Q: The target is a DUF3127 domain-containing protein from Prevotella sp. P2-180: MQVIAKIEKWAQQPDVQTQNGMTSKAQVVLRFPGGRNAEGFVGTVFGAVAGKPLAVGTIVVADVHFATHEYDGKVYQDVNIFDLMPLKSPQQ

The starting antibody Fv, numbered sequentially along each chain, is: VH: QVQLQQSGPGLVKPSQTLSLTCTVAGGSISSSISYWSWIRQPAGKGLEWIGRIRKSGLARYNPSLKSRVTISVDTSKNQFSLRLSSVTAEDTAVYYCARLVIDYEEYYFGMDVWGKGTTVTVSS VL: AIRMTQSPSSLSASVGDRVTITCQASQDIKNYLNWYQQKPGKAPKLLIYVASNLHTGVPSRFSGSGFGTDFTFTISSLQPEDIATYYCQQLFDYPYTFGQGTKLEIK

Modelled complex:
């Protein structure tokens, strides 16, 4: 799903070890338009997006996947961000 | 296994719009780790990345083509499409659709499934 | 856009030879680099992903290495079926550019 939001904050996280090597991981707080108390959410980015963070205050189109999973009897929300595209004039 | 089935005309007149469609078989276009891509190759030349689209409809394009290219996705038909406007002889090439997978949990990045290609000739 | 430069543009080698192809990025791409093989009239085929990992079903004579800007693709013992054009591709930043290709022929 696409959302338009402002990058409010980056939260540093350790690199993730995988079977095939290390990748970067970060959390980003995205704030919807709407002033001081606008809605927001936290998403997780990996790889090049995490290793090359856009500046705080950048307006983006975020490509977000909302998923759930269960672990140890608890339900978790996954909010994965697959692209953060700086907002420019729309591509026609 | 996932397969990509290309369709569209092989002959296009100058100044017209090239339109190609790629159908995903044996898998879902709604895969969260998939980037549905178009690549072209003029005869005897190298590969040029055209762009890609996600199931969300968010597209990224090669800046060299950005003013003329549109990629779209139709999740209900399991298809994605390429439109290239105002074509010239320089747009004559083999056009490929491909699946790029970027799976950060398995640390796997690859264009691992390709269509067979569509030879497009721009000629009057 | 990140420029990918392959060397050499073409080469000829004998069966059994060690073949080395290089790819240089115009900026740091870490290890976000893939290698593809393309035989005449066919679509490209993924050989190596993330600089050094062998894709499923790819013979062990193929290998890759590198990090940052300089990458190497090696065929340890060239076989007749390895006649193809080889491409690198960076997946670090859009547009996801390919190298210009290296045409490999048997002497």
């Amino acid at each position: 799903m696409q959302v338009i939001a402002k990058i409010e904050k980056w939260a540093q996280q350790p690199d993730v070890q995988t079977q095939n090597g290390m990748t970067s991981k970060a959390q980003v707080v995205l704030r919807f338009p709407g002033g001081r108390n606008a809605e927001g959410f936290v998403g997780t980015v990996f790889g090049a997006v995490a290793g090359k963070p856009l500046a705080v205050g950048t307006i983006v189109v975020a490509d977000v996947h909302f998923a759930t999973h269960e672990y140890d009897g608890k339900v978790y929300q996954d909010v994965n961000i697959f692209d953060l595209m700086p907002l420019k004039s729309p591509q026609q | 296994q996932v397969q990509l089935q290309q369709s569209g005309p092989g002959l296009v007149k100058p100044s017209q719009t090239l339109s190609l469609t790629c159908t995903v078989a044996g898998g879902s276009i709604s895969s969260s780790i998939s980037y549905w891509s178009w690549i072209r190759q003029p005869a005897g030349k190298g590969l040029e990345w055209i762009g890609r689209i996600r199931k969300s409809g968010l597209a990224r394009y090669n800046p060299s083509l950005k003013s003329r290219v549109t990629i779209s996705v139709d999740t209900s038909k399991n298809q994605f499409s390429l439109r290239l406007s105002s074509v010239t002889a320089e747009d004559t090439a083999v056009y490929y659709c491909a699946r790029l997978v970027i799976d950060y949990e398995e640390y796997y990045f690859g264009m691992d499934v390709w269509g067979k290609g569509t030879t497009v000739t721009v000629s009057s | 856009a990140i420029r990918m430069t392959q060397s050499p543009s073409s080469l000829s080698a004998s069966v059994g030879d060690r073949v080395t192809i290089t790819c240089q990025a115009s900026q740091d791409i870490k290890n976000y680099l893939n290698w593809y093989q393309q035989k005449p009239g066919k679509a490209p085929k993924l050989l190596i992903y993330v600089a050094s990992n062998l894709h499923t079903g790819v013979p062990s004579r193929f290998s890759g290495s590198g990090f940052g800007t300089d990458f190497t693709f090696t065929i340890s013992s060239l076989q007749p079926e390895d006649i193809a054009t080889y491409y690198c591709q960076q997946l670090f930043d859009y547009p996801y550019t390919f190298g210009q290709g290296t045409k490999l022929e048997i002497k």

A: All structures here, and all judgments of whether binding rises, falls or holds, are computed rather than measured.

Q: Do heavy Gly57Ala with light Tyr49Arg and Tyr94Arg do anything to binding?

A: Yes, they are predicted to weaken it greatly. The original residues only graze the target's Gln2, Asn20 and Asp83, respectively. The mutant has no reliable pose, and such faint contacts don't explain why.

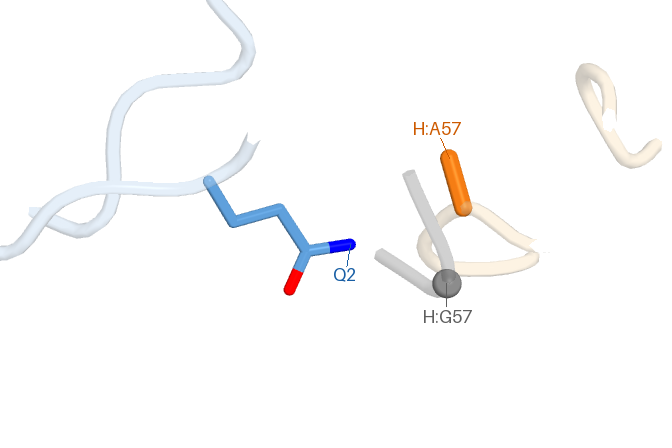
Heavy Gly57Ala near target Gln2, with old side chains gray, new ones orange and target residues blue. Dashes in these pictures mark polar contacts in a single prediction; the description keeps to bonds found in a majority of the models.

Q: Could heavy Arg60Tyr, Tyr61Phe and Tyr107Arg boost binding?

A: No, predicted binding drops sharply, with no dependable pose. Arg60 in CDR-H2 forms a salt bridge with target Asp83, which tyrosine cannot. Tyr107 in CDR-H3 lies along the target's Thr18–Thr23 loop, while Tyr61 makes no steady contact.

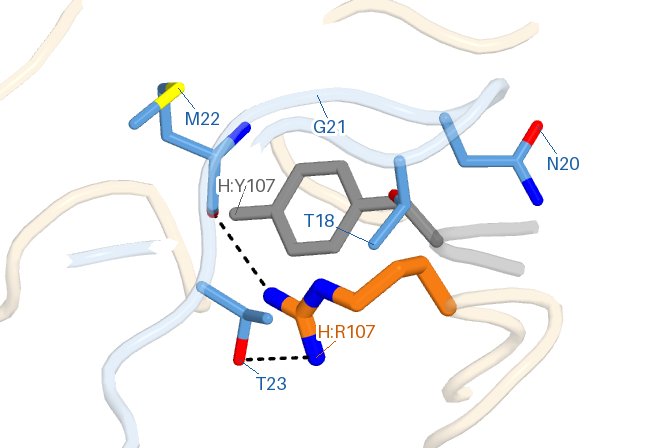
Heavy Tyr107Arg beside target Thr18, Asn20, Met22 and Thr23.

Q: Imagine heavy Arg52Lys with light Asn53Ser and Tyr94His. How would affinity compare?

A: It is predicted to be lower than the parent's, and the pose is uncertain. Heavy Arg52 also pairs with target Asp83, and lysine may keep the charge without the geometry. Light Asn53 rests on target Asn20, so shortening it could matter too.

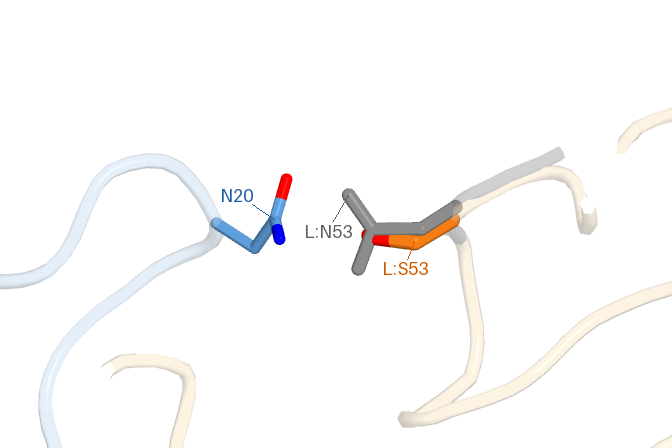
Light Asn53Ser near target Asn20, overlaid on the parent's pose.

Q: Do heavy Leu58Ile, Glu106Gly and Tyr107Phe affect binding?

A: Yes, modelled binding is far weaker, with no settled pose. Leu58 nestles against target Val61 and Met85, where a differently branched side chain may fit poorly. The parent's heavy Glu106 and Tyr107 also hydrogen-bond to target Asn20 and Met22, so the cause is unresolved.

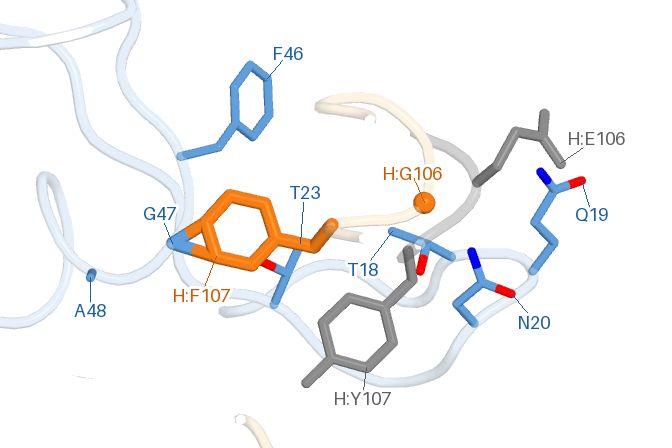
Heavy Tyr107Phe and Glu106Gly near target Thr18, Asn20 and Phe46.

Q: Could heavy Ile33Tyr, Glu105Lys and Glu106Trp strengthen binding?

A: Yes, they likely do, and this becomes the parent. In CDR-H1, Tyr33 presses on target Phe82, which isoleucine only brushed. Trp106 trades a backbone hydrogen bond to target Asn20 for packing against Phe46, Asn80 and Phe82, while Lys105 stays peripheral. Covering the target's aromatic rings plausibly helps.

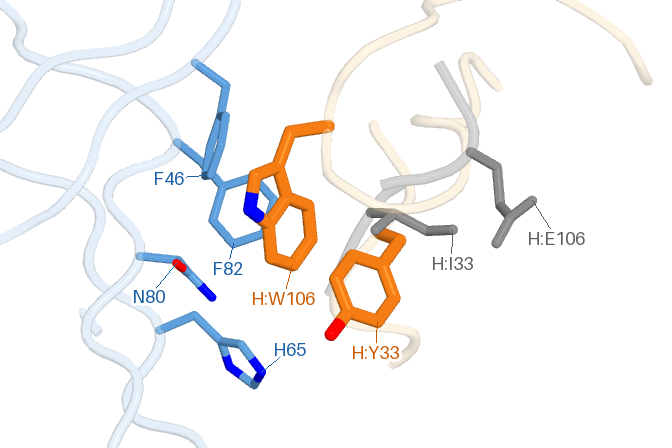
Heavy Glu106Trp and Ile33Tyr near target Phe46, Asn80 and Phe82, with the old binder overlaid on the new pose.

Q: How would a mutant with heavy Ser56Asn and Gly57Ser plus light Asn31Arg compare?

A: Its computed affinity is lower. Ser56 hydrogen-bonded to target Gln2 and Asp63, whereas Asn56 only skims Gln2. Ser57 now leans on Gln2 and heavy Leu58 hydrogen-bonds to it, suggesting CDR-H2 has shifted. Heavy Tyr35 loses its bond to the target's Phe82 backbone, and light Arg31 finds no steady partner.

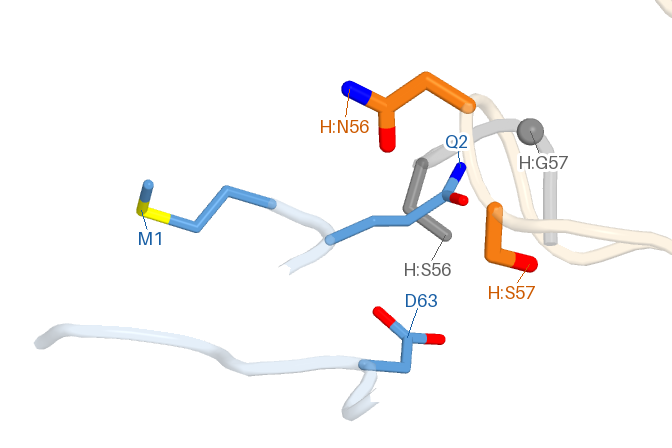
Heavy Ser56Asn and Gly57Ser beside target Met1, Gln2 and Asp63.

Q: Do heavy Ser32Val and Asp103Thr with light Tyr32His alter binding?

A: Yes, they are expected to weaken it greatly. Heavy Val32 gains packing on target His65 and Phe82, and position 103 stays clear of the target. In CDR-L1, the smaller His32 keeps target Gly47 but loses Ala48, and heavy Tyr107 leaves target Thr23. These modest losses hardly explain so large a drop.

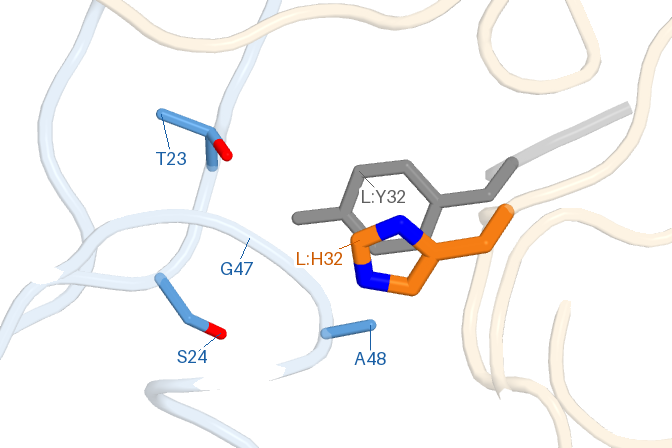
Light Tyr32His beside target Gly47 and Ala48.

Q: Could heavy Ser32Met, Ser56Asn and Tyr107Ser improve binding?

A: Yes, that is the prediction, and all three carry forward. Met32 lies against target His65 and Phe82, which serine scarcely reached, so it may add useful nonpolar cover. This time Asn56 keeps the hydrogen bonds to target Gln2 and Asp63. Ser107 touches target Thr18 and Asn20, where tyrosine touched Thr18 and Thr23.

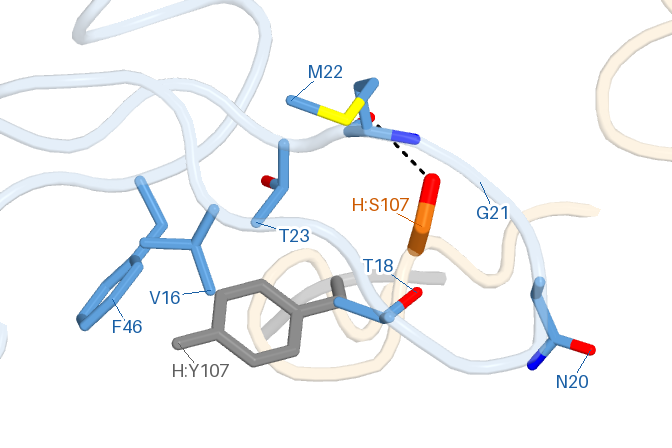
Heavy Tyr107Ser near target Thr18, Asn20 and Thr23.

Q: Imagine adding heavy Tyr35Phe and Tyr104Phe with light Phe92Met. Where does affinity land?

A: Below the parent's, by prediction. Heavy Phe104 shifts toward target Val49 and Phe82, keeping Phe46 but losing Gly47, Ala48 and a backbone hydrogen bond to Thr23. Light Met92 in CDR-L3 gives up packing on target Lys52. Closer packing of heavy Phe35 on Phe82 apparently doesn't compensate.

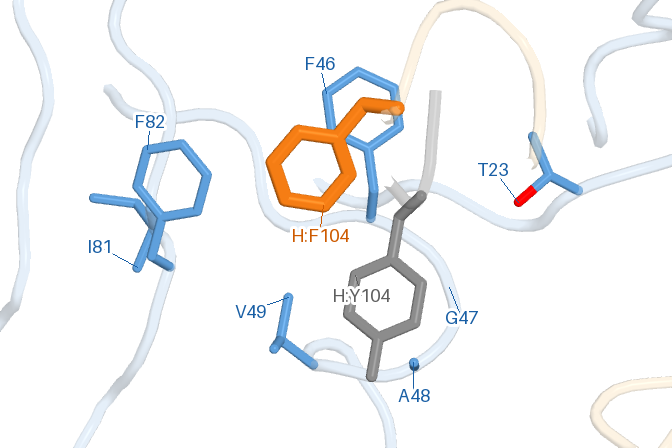
Heavy Tyr104Phe among target Thr23, Phe46, Val49 and Phe82.

Q: Do heavy Tyr108Arg and light Asn31Arg do anything to binding?

A: Yes, they are predicted to strengthen it, giving a new parent. Light Arg31 hydrogen-bonds to the backbone of target Met22, which asparagine only grazed. It made no such bond in the earlier mutant, so context seems to matter. Heavy position 108 stays marginal, while heavy Ser107 and light Asn53 lose contacts with target Asn20.

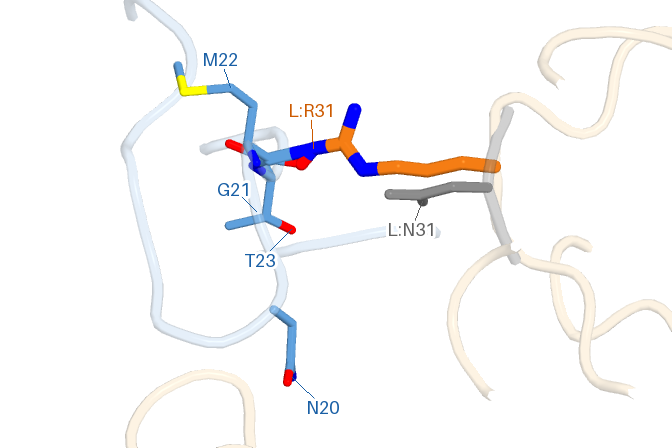
Light Asn31Arg beside the target loop from Asn20 to Thr23.

Q: Could heavy Tyr35Phe and Asn56Arg with light Tyr32Trp boost binding?

A: No, they likely reduce it greatly. Heavy Phe35 packs on target Phe82 but lacks the hydroxyl that bonded to its backbone. Arg56 loses the hydrogen bond to target Asp63, despite its complementary charge. Light Trp32 covers target Gly47 and Ala48 as tyrosine did, so the lost bonds are the likelier cause.

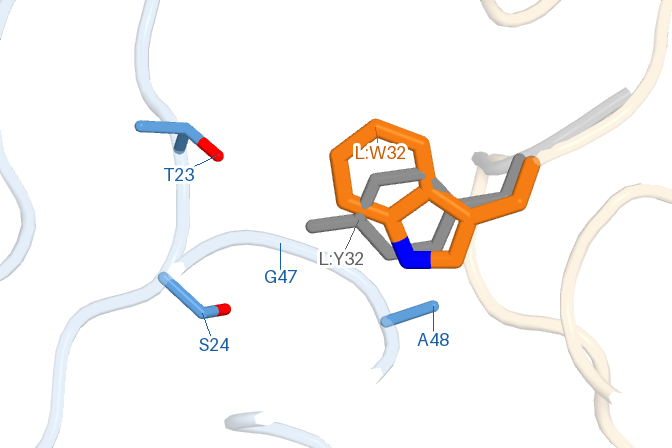
Light Tyr32Trp beside target Gly47 and Ala48.

Q: How would heavy Tyr104Val with light Arg31Val and Tyr94Asn compare in affinity?

A: Far lower, as modelled. Tyr104 spanned target Thr23, Phe46 and Gly47, but the short valine reaches only Phe46. Light Val31 loses the bond to target Met22, Asn94 makes no steady contact, and heavy Tyr35 loses its bond to target Phe82. Small gains elsewhere seem insufficient.

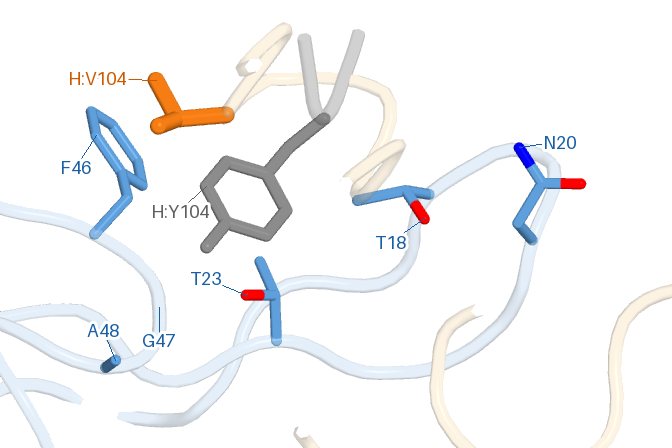
Heavy Tyr104Val near target Thr23, Phe46 and Gly47.

Q: Do heavy Arg60Ile and Ser107Tyr affect binding?

A: Yes, predicted binding is much weaker, with no trustworthy pose. Arg60 pairs with target Asp83, hydrogen-bonds to the Leu84 backbone and rests on Met85, and isoleucine could offer only the packing. The change at 107 also removes serine's hydrogen bond to target Gln19.

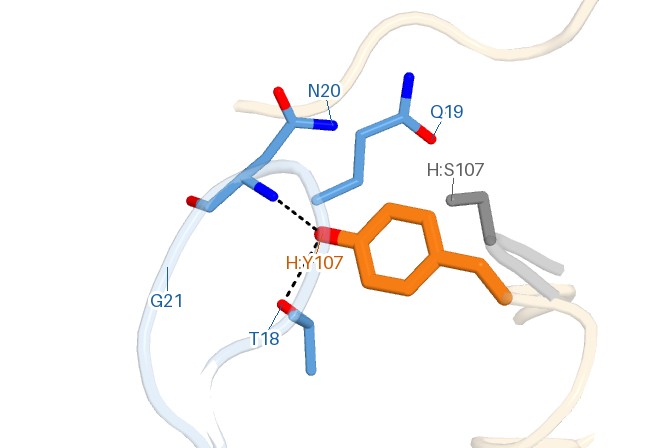
Heavy Ser107Tyr beside target Thr18, Gln19 and Asn20.

Q: Could heavy Arg60Phe and Asp103Glu with light Val50Leu raise affinity?

A: No, it likely falls steeply, and the pose is again unresolved. Heavy Asp103 has no steady contact and light Val50 only brushes target Asn20. That makes the lost salt bridge to target Asp83 the leading suspect.

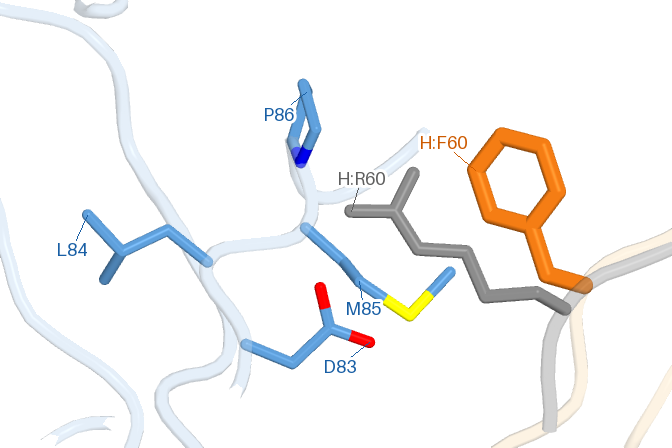
Heavy Arg60Phe beside target Asp83, Leu84 and Met85.

Q: Imagine heavy Arg52Asn and Arg60Trp with light Phe92Asp. How would that compare?

A: Expected affinity is far lower, with no convincing pose. Both positive partners of target Asp83 are gone. Light position 92 also becomes charged where its ring covered target Ala48, Gly51 and Lys52.

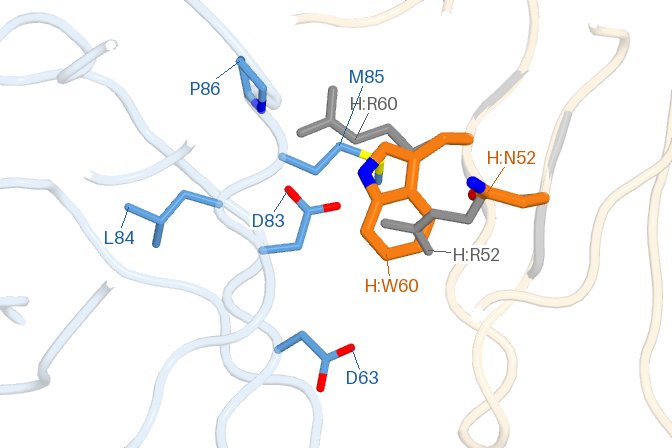
Heavy Arg60Trp and Arg52Asn near target Asp63, Asp83 and Met85, overlaid on the parent's pose.

Q: Do light Tyr49His and Tyr94Arg alter binding?

A: Yes, computed binding weakens greatly, and no reliable pose emerges. Framework Tyr49 rests on target Asn20 in the parent, while Tyr94 only skims Asp83. Every mutant replacing Tyr94 fares worse, so it might support the binding loops, though it never changes alone.

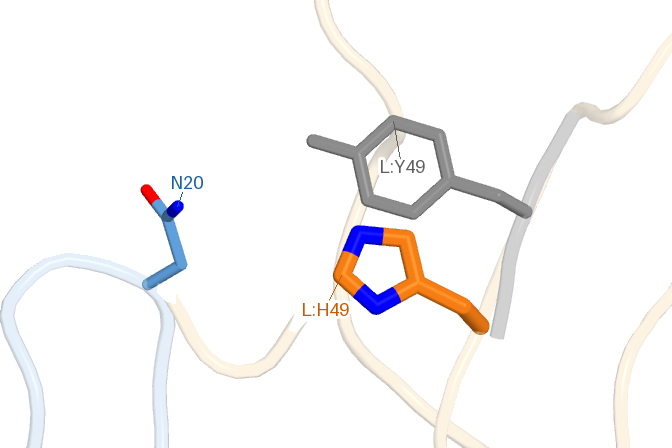
Light Tyr49His beside target Asn20.

Q: Could heavy Met32Ser and Ser107Tyr boost binding?

A: No, restoring these starting residues likely reduces it. Ser32 loses the packing on target His65 and only grazes Phe82. Tyr107 swaps the Gln19 hydrogen bond for packing on target Thr18 and Asn20, and light Tyr49 leaves Asn20. The pose survives with Tyr107, which points to Arg60Ile in the earlier pairing.

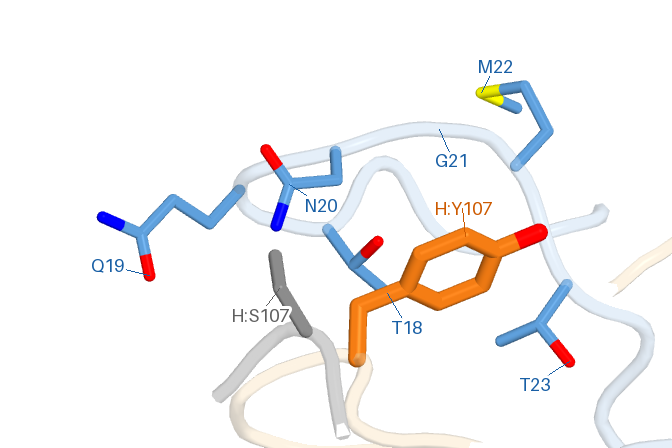
Heavy Ser107Tyr beside the target loop from Thr18 to Thr23.

Q: Which design comes out best overall?

A: The current parent, with a confidently modelled interface and far stronger predicted binding than the start. It carries heavy Ser32Met, Ile33Tyr, Ser56Asn, Glu105Lys, Glu106Trp, Tyr107Ser and Tyr108Arg, plus light Asn31Arg.

Its sequence is: VH: QVQLQQSGPGLVKPSQTLSLTCTVAGGSISSMYSYWSWIRQPAGKGLEWIGRIRKNGLARYNPSLKSRVTISVDTSKNQFSLRLSSVTAEDTAVYYCARLVIDYKWSRFGMDVWGKGTTVTVSS VL: AIRMTQSPSSLSASVGDRVTITCQASQDIKRYLNWYQQKPGKAPKLLIYVASNLHTGVPSRFSGSGFGTDFTFTISSLQPEDIATYYCQQLFDYPYTFGQGTKLEIK

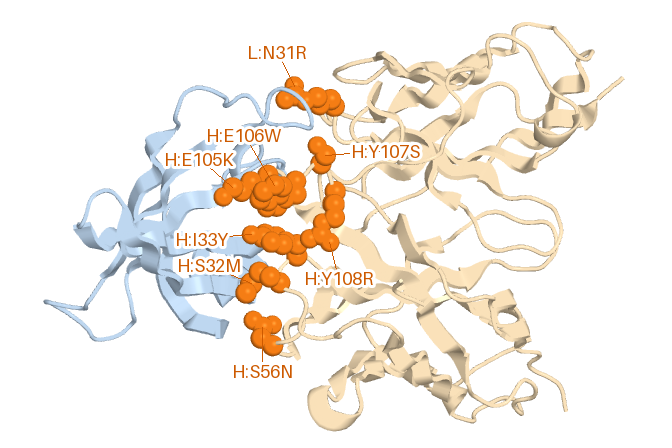
The final complex, with the target pale blue, the binder pale orange and side chains that differ from the start as orange spheres.

Q: What does this target want from a binder?

A: The predictions favor arginines at heavy 52 and 60 facing target Asp83, with heavy Arg54 and a small polar residue at 56 meeting Asp63. Heavy Leu58 covers target Val61 and Met85. Around target Phe82, they favor bulky side chains such as heavy Met32 and Tyr33, plus Tyr35's hydroxyl. Heavy Trp106 arrives with a predicted gain, but its packing isn't evident in the final model.

Heavy Tyr104 and light Tyr32 and Phe92 supply rings for the target surface from Phe46 to Lys52, and light Asp93 pairs with Lys52. The target's Gln19–Met22 loop suits hydrogen-bonding partners such as heavy Ser107 and light Arg31.

The predictions argue against replacing the arginines at Asp83, removing the hydroxyls of heavy Tyr35 and Tyr104, or disturbing light Tyr49 and Tyr94. Since every mutant combines changes, each single-position preference remains an inference.